# Mutating an antibody Fv against an HTH cro/C1-type domain-containing protein

The target is an HTH cro/C1-type domain-containing protein from Clostridia.

Target sequence: MVDFGEKLKLLRKRSGLSQEQLAQRLGVTKGMVSSYETSMRMPSYPVLLKIAQLFHVSTDVLLGMESDERIDISGLTEKQKALVCDIITQFRESNG

Starting Fv, with heavy chain (HC) and light chain (LC) each numbered sequentially: VH: EVKLQESGGGLVQPGGSLKLSCATSGFTFSSYVMYWVRQTPEKRLEWVAYIDRDGDEIYYPDTVKGRFTISRDNAKNTLYLQMSRLKSEDTAMYYCARYDDDLGLAYWGQGTTVTVSS VL: DIVLTQSPSSLSASLGDTITITCHASQNIDDDLSWYQQKPGNIPKLLIYKASNLQTGVPSRFSGSGSGTGFTLTISSLQPEDIATYYCQQDDDPDVTFGGGTKLEIK

A model of the two together, with the target as the first chain:
């Protein structure tokens, strides 16, 4: 399981942000971001939600409880959701 | 011009409570992380509370954890420190300080004195 | 907490001297160290930030150096107004900590 601090660091670097820039986005100090990334501290629930929103990932992904291989199907009708599920099933069956 | 002004200090008996206020002006208060820092009679400087910009991350050293509560009212540009179960070791000059990204604790108020004595 | 150990705890020097004050951090803090001057009866005043940068309005006879765990404040050409206690402070961690202070007297 990937450590939260390591996952946060990867997300920050993929976005091209310095620790100072991430701190500004979260409203904390650079030292606080460093402490999250070294796993010395876990963010509070409100800050965890800010991180999830900033990087467009779920809190379950951040905490290592769920794969980040998910798609967002909110806003689709039930008919459209069923179609997406059928397509996924068909591709999985053809891959063997 | 950045201004920070603490108030609410005084003489209190051990076990007592005080609430400190820090009125701020001359800057956008809601944009800054804030600290309470104290200076003991022995002239040692110690942080006693951290609060992030929005009040979402709050930290204390073990010496005051469970007894002190930092809070902020961004609409009133005011920082607070509620102190409970005060001990003689809490006797100090209490400062509010604004944290700046590059400068650290660059802006300090004039302080308010808390004396815990029987 | 990151412990900052200042040396010396007190210092007596003559006008015009150059003195150094050291600050040792218990772990690497990169350049996240500041120096403060506190004259008797006054609040602490920022002199140096990020180990070596002079704050606006501070005389150039003050300088700072170091990174990692070892840091130095140097005051050249000591003046009477330099009578103060000097503190180092780190903000590499949100649990900011201060050195024990160095009391400077001019003999």
């Amino acid at each position: 399981m990937v450590d939260f601090g390591e996952k946060l660091k990867l997300l920050r670097k993929r976005s091209g942000l310095s620790q100072e820039q991430l701190a500004q986005r979260l409203g904390v100090t650079k030292g606080m971001v460093s402490s999250y990334e070294t796993s010395m501290r876990m963010p509070s629930y409100p800050v965890l939600l800010k991180i999830a929103q900033l990087f467009h990932v779920s809190t379950d992904v951040l905490l290592g409880m769920e794969s980040d291989e998910r798609i967002d199907i909110s806003g689709l009708t039930e008919k459209q959701k069923a179609l997406v599920c059928d397509i996924i099933t068909q591709f999985r069956e053809s891959n063997g | 011009e950045v201004k920070l002004q603490e108030s609410g200090g005084g003489l209190v008996q051990p076990g007592g409570s005080l609430k400190l206020s820090c009125a701020t002006s001359g800057f956008t208060f809601s944009s800054y992380v804030m600290y309470w820092v104290r200076q003991t009679p022995e002239k040692r400087l110690e942080w006693v509370a951290y609060i992030d910009r929005d009040g979402d991350e709050i930290y204390y050293p073990d010496t005051v954890k469970g007894r002190f509560t930092i809070s902020r009212d961004n609409a009133k540009n005011t920082l607070y420190l509620q102190m409970s179960r005060l001990k003689s070791e809490d006797t100090a000059m209490y400062y509010c300080a604004r944290y700046d990204d590059d400068l650290g604790l660059a802006y300090w108020g004039q302080g308010t004195t808390v004396t815990v004595s029987s | 907490d990151i412990v900052l150990t200042q040396s010396p705890s007190s210092l007596s020097a003559s006008l015009g001297d150059t003195i150094t004050i050291t600050c040792h951090a218990s772990q690497n803090i990169d350049d996240d160290l500041s120096w403060y001057q506190q004259k008797p009866g006054n609040i602490p005043k920022l002199l140096i930030y990020k180990a070596s940068n002079l704050q606006t309005g501070v005389p150039s006879r003050f300088s700072g150096s170091g990174s990692g765990t070892g840091f130095t404040l140097t005051i050249s050409s000591l003046q009477p107004e330099d009578i103060a206690t000097y503190y180092c402070q780190q903000d590499d961690d949100p649990d900011v900590t201060f050195g024990g202070g160095t009391k400077l007297e001019i003999k």

Every structure and effect on binding below comes from a model's prediction and assessment of the interface, not from measurement.

## LC Q55K

LC Q55K is level with the starting design by the score. Neither glutamine nor lysine at this CDR-L2 position keeps a contact with the target, so the added positive charge has no partner there. Elsewhere, the hydrogen bond from HC Asp101 to target Gln24 disappears at no evident cost. The starting design remains the current lead.

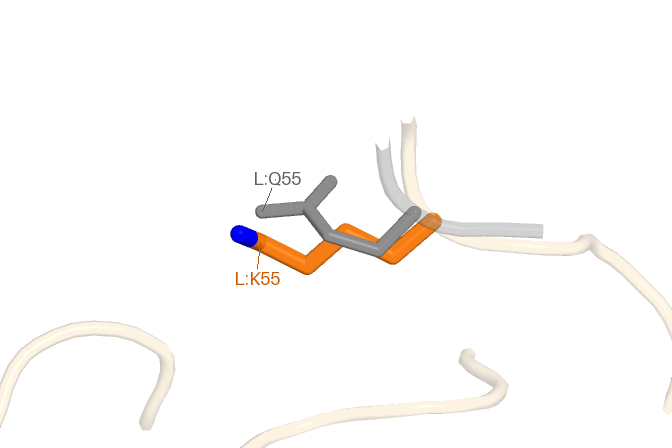
LC Q55K, with the old side chain in gray and the new in orange; target residues, blue in close-ups, are too distant to appear here. Here and below, any dashes link polar atoms that lie close in one sampled model; a bond that most other predictions lack is treated as absent in the text.

## HC Y50W

HC Y50W is predicted to destabilize the complex and is set aside. HC Tyr50, in CDR-H2, rests against target Thr29 and Met32. Tryptophan's larger ring system may not fit that space, but the variant cannot be placed reliably, so there are no new contacts to confirm this.

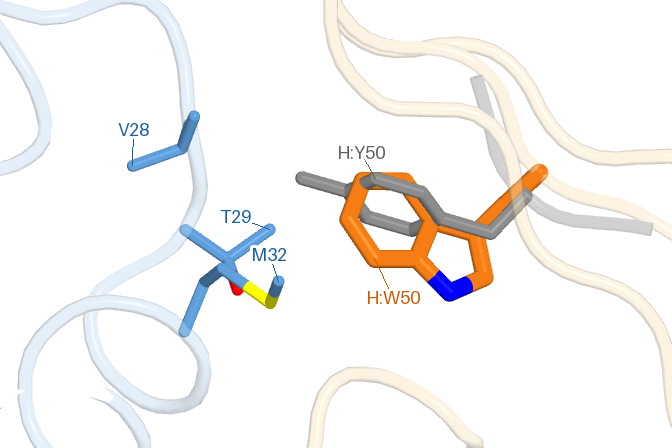
HC Y50W beside target Val28, Thr29 and Met32.

## HC D52S

With HC D52S, the design is superior by the score and becomes the current lead. The CDR-H2 aspartate lies against target Val28, whereas serine only grazes Gly27 and Val28. Nearby, HC Glu57 gains a hydrogen bond to target Ser44. A carboxylate is costly to strip of water, and valine offers it no compensating bond, so a smaller, neutral residue plausibly suits this spot even though it makes less contact.

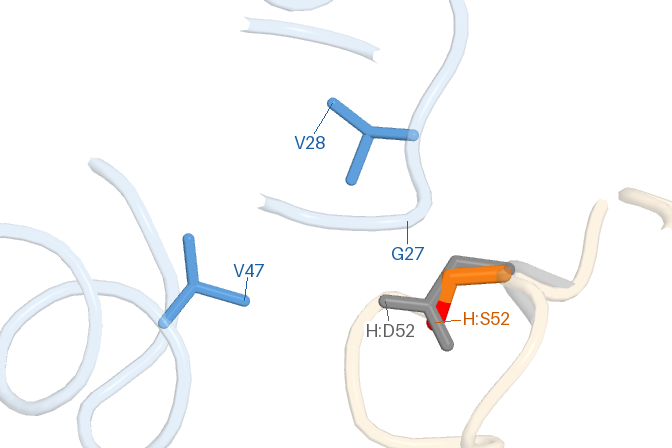
HC D52S with target Gly27, Val28 and Val47.

## HC D56T

HC D56T is inferior to the current lead by the score. Threonine at this CDR-H2 position preserves both the backbone hydrogen bond to target Ser44 and the packing against Pro46, but it cannot replace aspartate's salt bridge with target Lys50. That missing charge pair is the likely cost, and aspartate stays.

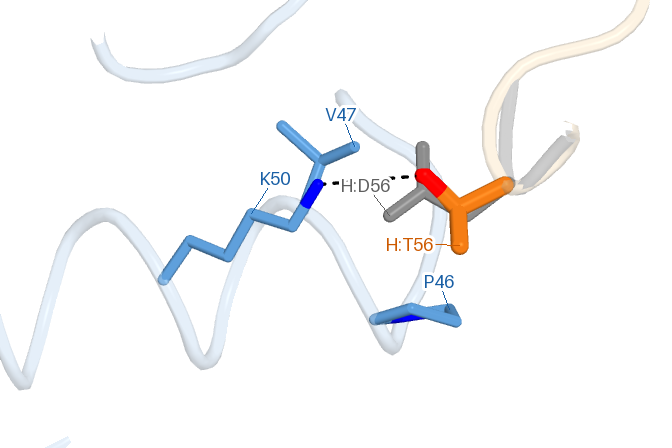
HC D56T near target Pro46, Val47 and Lys50.

## HC Y50F

The prediction for HC Y50F is a destabilized complex. In the current lead, HC Tyr50 hydrogen-bonds to the backbone of target Thr29 while touching Thr29 and Met32. Phenylalanine keeps the packing but lacks the hydroxyl for that bond, and HC Glu57 trades contact with target Val28 for Met32. Taken with the tryptophan variant, this suggests that the site favors both tyrosine's size and its hydroxyl. Tyrosine is retained.

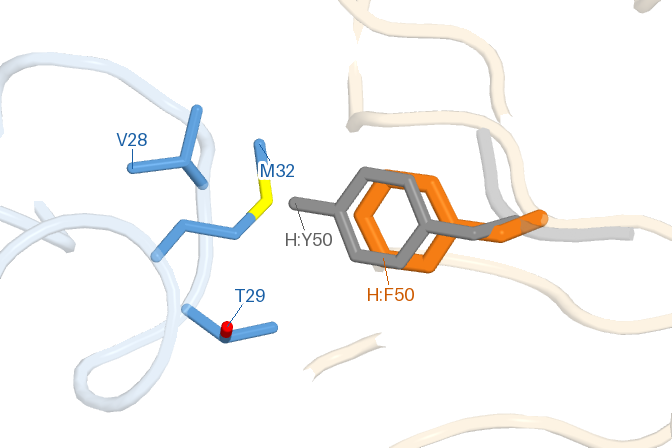
HC Y50F alongside target Val28, Thr29 and Met32.

## LC P94L

By the score, LC P94L is inferior, and it is not kept. The CDR-L3 proline sits against target Gly31, Met32 and Arg41; leucine holds only the last two. HC Glu57 also loses its recently gained bond to target Ser44.

There are gains too: LC Asp92 forms a salt bridge with target Lys30, and LC Asp93 a hydrogen bond with target Ser35. Proline's compact fit and its restraint on the loop may be worth more than these extra polar contacts.

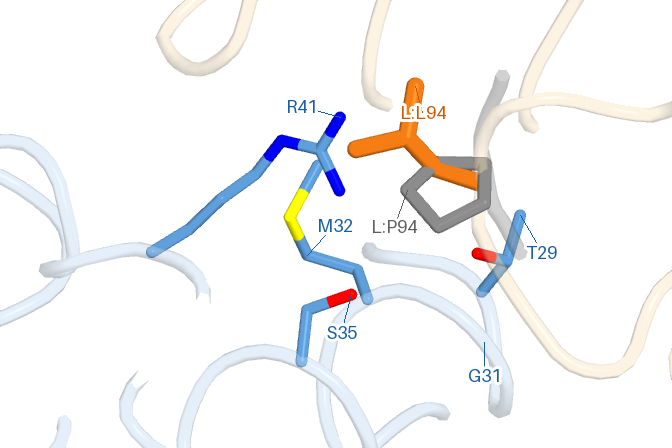
LC P94L among target Thr29, Gly31, Met32, Ser35 and Arg41.

## HC S52A

HC S52A leaves predicted stability about unchanged. Like serine, alanine only brushes target Gly27 and Val28, and the bond from HC Asp101 to target Gln24 again drops out without apparent penalty. Serine's hydroxyl therefore seems dispensable, which supports the idea that the earlier gain comes from removing aspartate's charge or bulk. The current lead keeps serine.

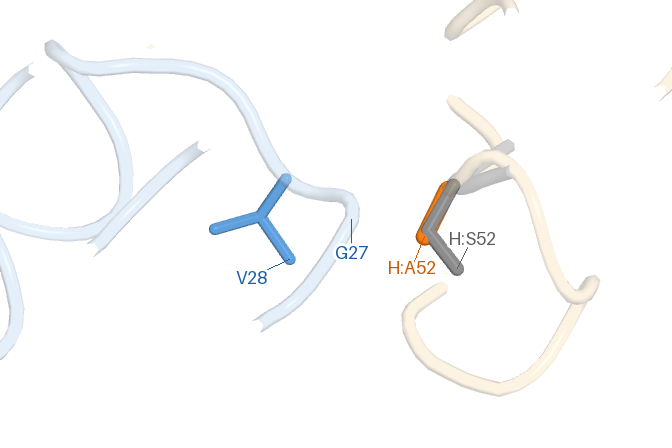
HC S52A next to target Gly27 and Val28.

## HC D101H

HC D101H is predicted to stabilize the complex. Aspartate at this CDR-H3 position offers a hydrogen bond to target Gln24, which earlier variants lose at no evident cost. Histidine instead bonds to target Glu20 and lies along the helix at Glu20, Ala23 and Gln24. The benefit probably comes from covering more of that helix while removing a negative charge near a glutamate.

The rest of the interface adjusts as well. HC Tyr99 gains a hydrogen bond to the backbone of target Lys30, and HC Asp56 reaches target Val47. On the other hand, HC Arg53 comes close to the like-charged target Lys50, and HC Glu57 gives up its contact with target Val28 and the added Ser44 bond, while still bonding to that residue's backbone. The mutation joins HC D52S in the current lead.

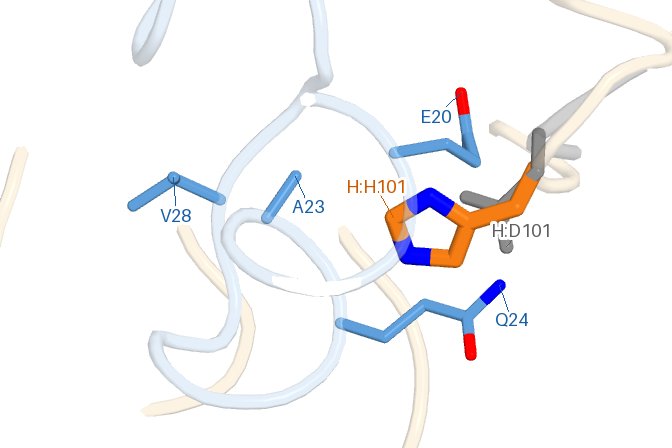
HC D101H with target Glu20, Ala23, Gln24 and Val28.

## LC D92N

The score hardly separates LC D92N from the current lead, which stays as it is. Aspartate and asparagine at this CDR-L3 position both skim target Lys30, Gly31 and Ser34. The aspartate has no salt bridge in the current lead, which may explain why its charge can go despite the nearby lysine.

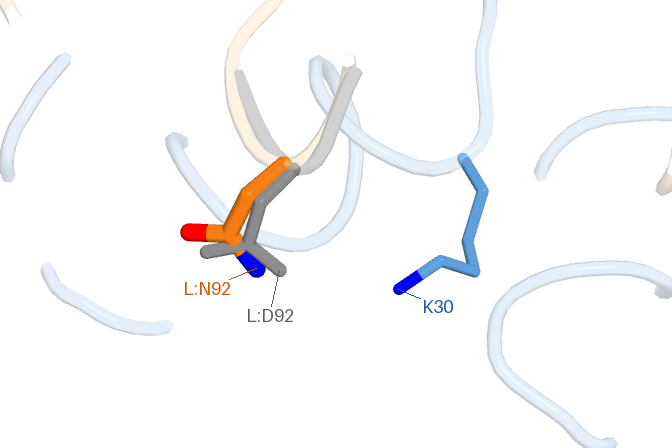
LC D92N near target Lys30.

## HC Y99F

HC Y99F comes out inferior by the score. Both rings at this CDR-H3 position contact target Thr29, but only tyrosine hydrogen-bonds to the backbone of Lys30. HC His101 also loses contact with target Ala23, while HC Glu57 regains target Val28. As at HC position 50, a hydroxyl that reaches the target backbone appears useful, and tyrosine stays.

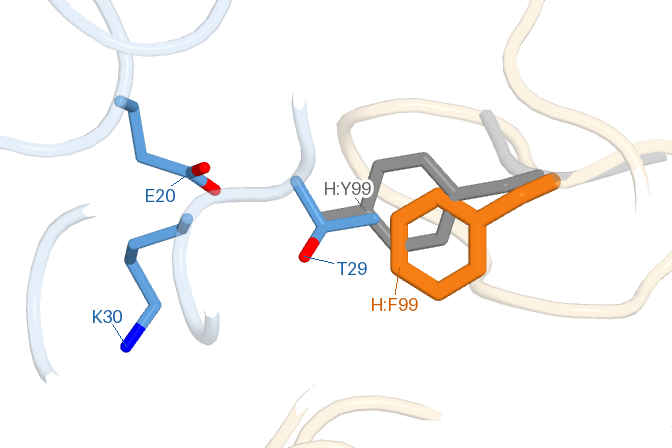
HC Y99F beside target Glu20, Thr29 and Lys30.

## HC R53P

HC R53P is predicted to destabilize the complex greatly. The CDR-H2 arginine hydrogen-bonds to the backbone of target Gln24, and its own backbone bonds to that of Gly27. Proline still touches Gly27 but makes neither bond, consistent with its lack of both a backbone NH and a polar side chain. HC Asp56 also loses contact with target Val47.

The variant does remove the like-charge pairing with target Lys50, restore the extra bond from HC Glu57 to target Ser44 and bring LC Asp32 against target Lys30. These changes evidently fail to compensate, so arginine is kept.

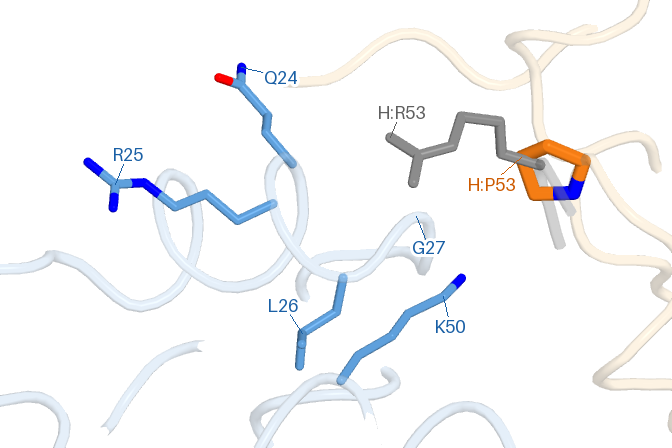
HC R53P with target Gln24, Arg25, Leu26, Gly27 and Lys50.

## HC S52H

The HC S52H variant is far inferior by the score and is dropped. Serine makes only glancing contact with target Gly27 and Val28, and with histidine no dependable arrangement emerges. Crowding is a reasonable guess, since serine and alanine both fare better than the larger aspartate and histidine. Light contact need not mean there is room to grow.

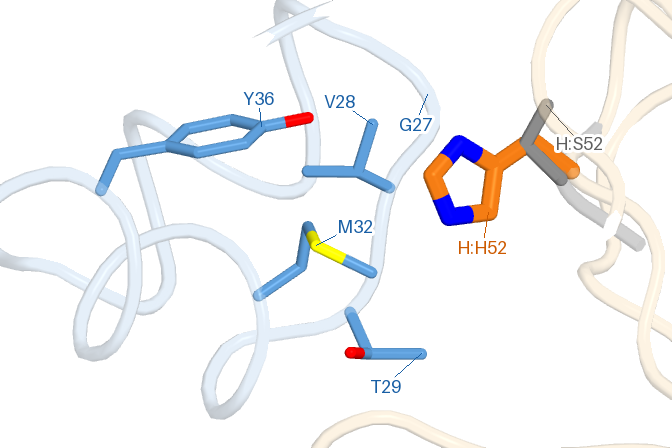
HC S52H amid target Gly27, Val28, Thr29, Met32 and Tyr36.

## HC E57I

For HC E57I, the predicted destabilization is large. The CDR-H2 glutamate hydrogen-bonds to target Tyr36 and the Ser44 backbone, and rests on Ser44 and Val47. Isoleucine, whose side chain cannot hydrogen-bond, retains only the Val47 contact. Its neighbor HC Asp56 also loses its backbone bond to target Ser44 and its packing with Pro46 and Val47. Glutamate seems to anchor this stretch of the loop, and it remains.

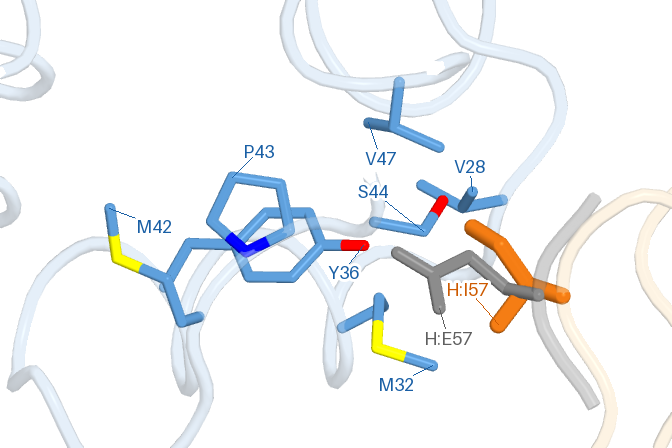
HC E57I with nearby target residues, including Tyr36, Ser44 and Val47.

## HC D54N

HC D54N is also far inferior by the score. Asparagine is nearly the same shape as this CDR-H2 aspartate, yet the salt bridge with target Lys50 dwindles to a faint touch. HC Arg53 no longer sits close to that lysine, and HC Tyr99 loses its bond to the backbone of target Lys30. The same substitution is harmless at LC position 92, suggesting that what counts here is a charge with a well-placed partner. Aspartate is retained.

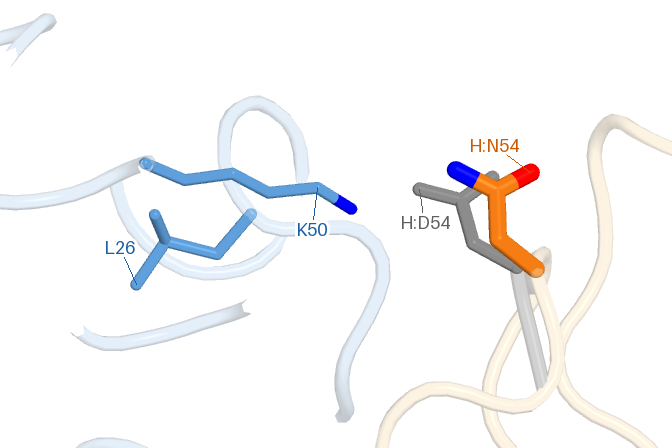
HC D54N beside target Leu26 and Lys50.

## HC Y99Q

HC Y99Q is predicted to destabilize the complex severely and is not adopted. Like phenylalanine, glutamine still touches target Thr29 but loses the Lys30 backbone bond, and HC His101 again leaves target Ala23. HC Glu57 picks up target Val28 and Pro43, and HC Arg53 is no longer near target Lys50. The contacts do not explain why glutamine fares worse than phenylalanine, though a rigid aromatic ring may fill the space better than a flexible amide.

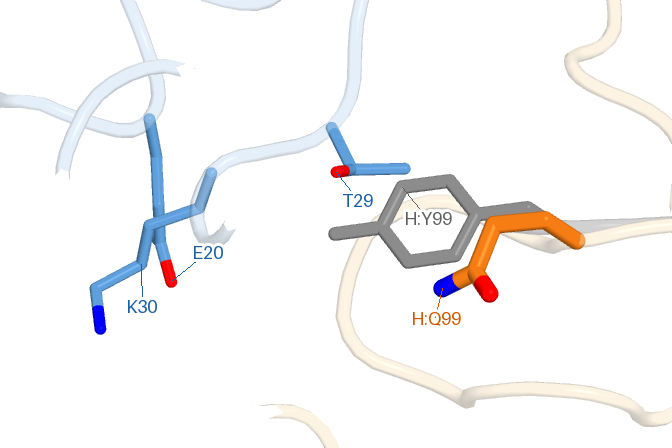
HC Y99Q near target Glu20, Thr29 and Lys30.

## LC D93E

With LC D93E, predicted stability is essentially the same, so aspartate stays. The longer CDR-L3 side chain gives up the salt bridge with target Arg41 and merely brushes Gly31 and Ser35. LC Asp95 also pairs with that arginine, which may make this bridge expendable.

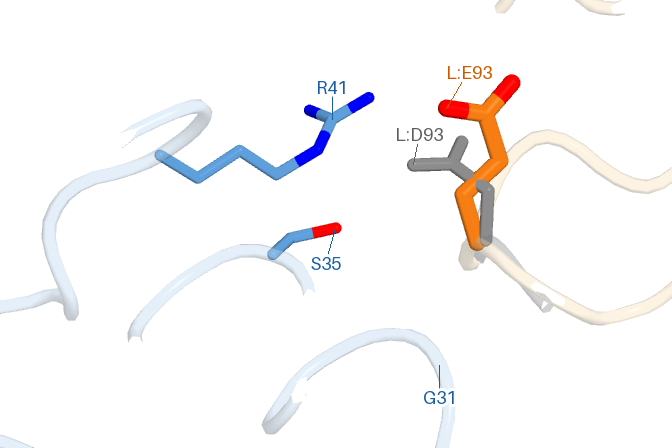
LC D93E alongside target Gly31, Ser35 and Arg41.

## HC Y59F

HC Y59F roughly ties with the current lead by the score and is not carried forward. The CDR-H2 tyrosine lies against target Met32 and Arg41, and phenylalanine keeps only Met32. Unlike HC Tyr50 and Tyr99, this tyrosine makes no hydrogen bond to the target, which probably explains why its hydroxyl matters little.

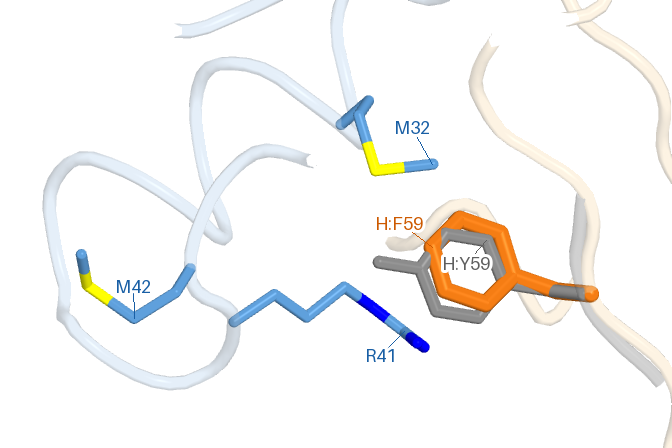
HC Y59F with target Met32, Arg41 and Met42.

## The final design: HC D52S + HC D101H

The best design carries HC D52S + HC D101H. It is far superior to the starting design by the score, and its interface is predicted with confidence.

Final sequence: VH: EVKLQESGGGLVQPGGSLKLSCATSGFTFSSYVMYWVRQTPEKRLEWVAYISRDGDEIYYPDTVKGRFTISRDNAKNTLYLQMSRLKSEDTAMYYCARYDHDLGLAYWGQGTTVTVSS VL: DIVLTQSPSSLSASLGDTITITCHASQNIDDDLSWYQQKPGNIPKLLIYKASNLQTGVPSRFSGSGSGTGFTLTISSLQPEDIATYYCQQDDDPDVTFGGGTKLEIK

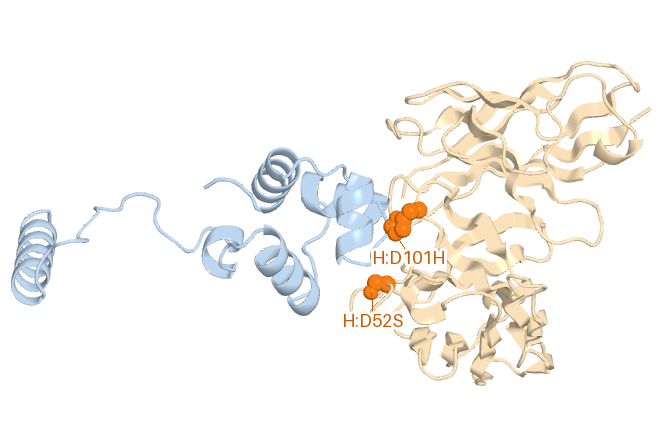
The whole final complex, with the target in pale blue, the binder in pale orange and the side chains that differ from the start as orange spheres.

## What this target wants from a binder

The predictions favor an interface carried largely by CDR-H2 and CDR-H3. Acidic side chains at HC positions 54 and 56 pair with target Lys50, and HC Glu57 bonds to target Tyr36 and Ser44. HC Tyr50, Arg53 and Tyr99 hold the target backbone through hydrogen bonds at Gln24, Gly27, Thr29 and Lys30. HC position 52 does best small and neutral, as serine or alanine, while HC position 101 favors histidine over aspartate against the helix bearing target Glu20.

On the light chain, proline is preferred to leucine at position 94, beside target Gly31, Met32 and Arg41. LC Asp32 and Asp95 form salt bridges with target Lys30 and Arg41, respectively, and HC Val33 covers target Val28 and Thr29, but no variant tests their importance. LC positions 55, 92 and 93 and HC position 59 tolerate the mutations tried without gaining from them.

The predictions argue against neutralizing the acids at HC positions 54, 56 and 57, adding bulk at HC positions 50 or 52, placing proline at HC position 53, and replacing either tyrosine that bonds to the target backbone.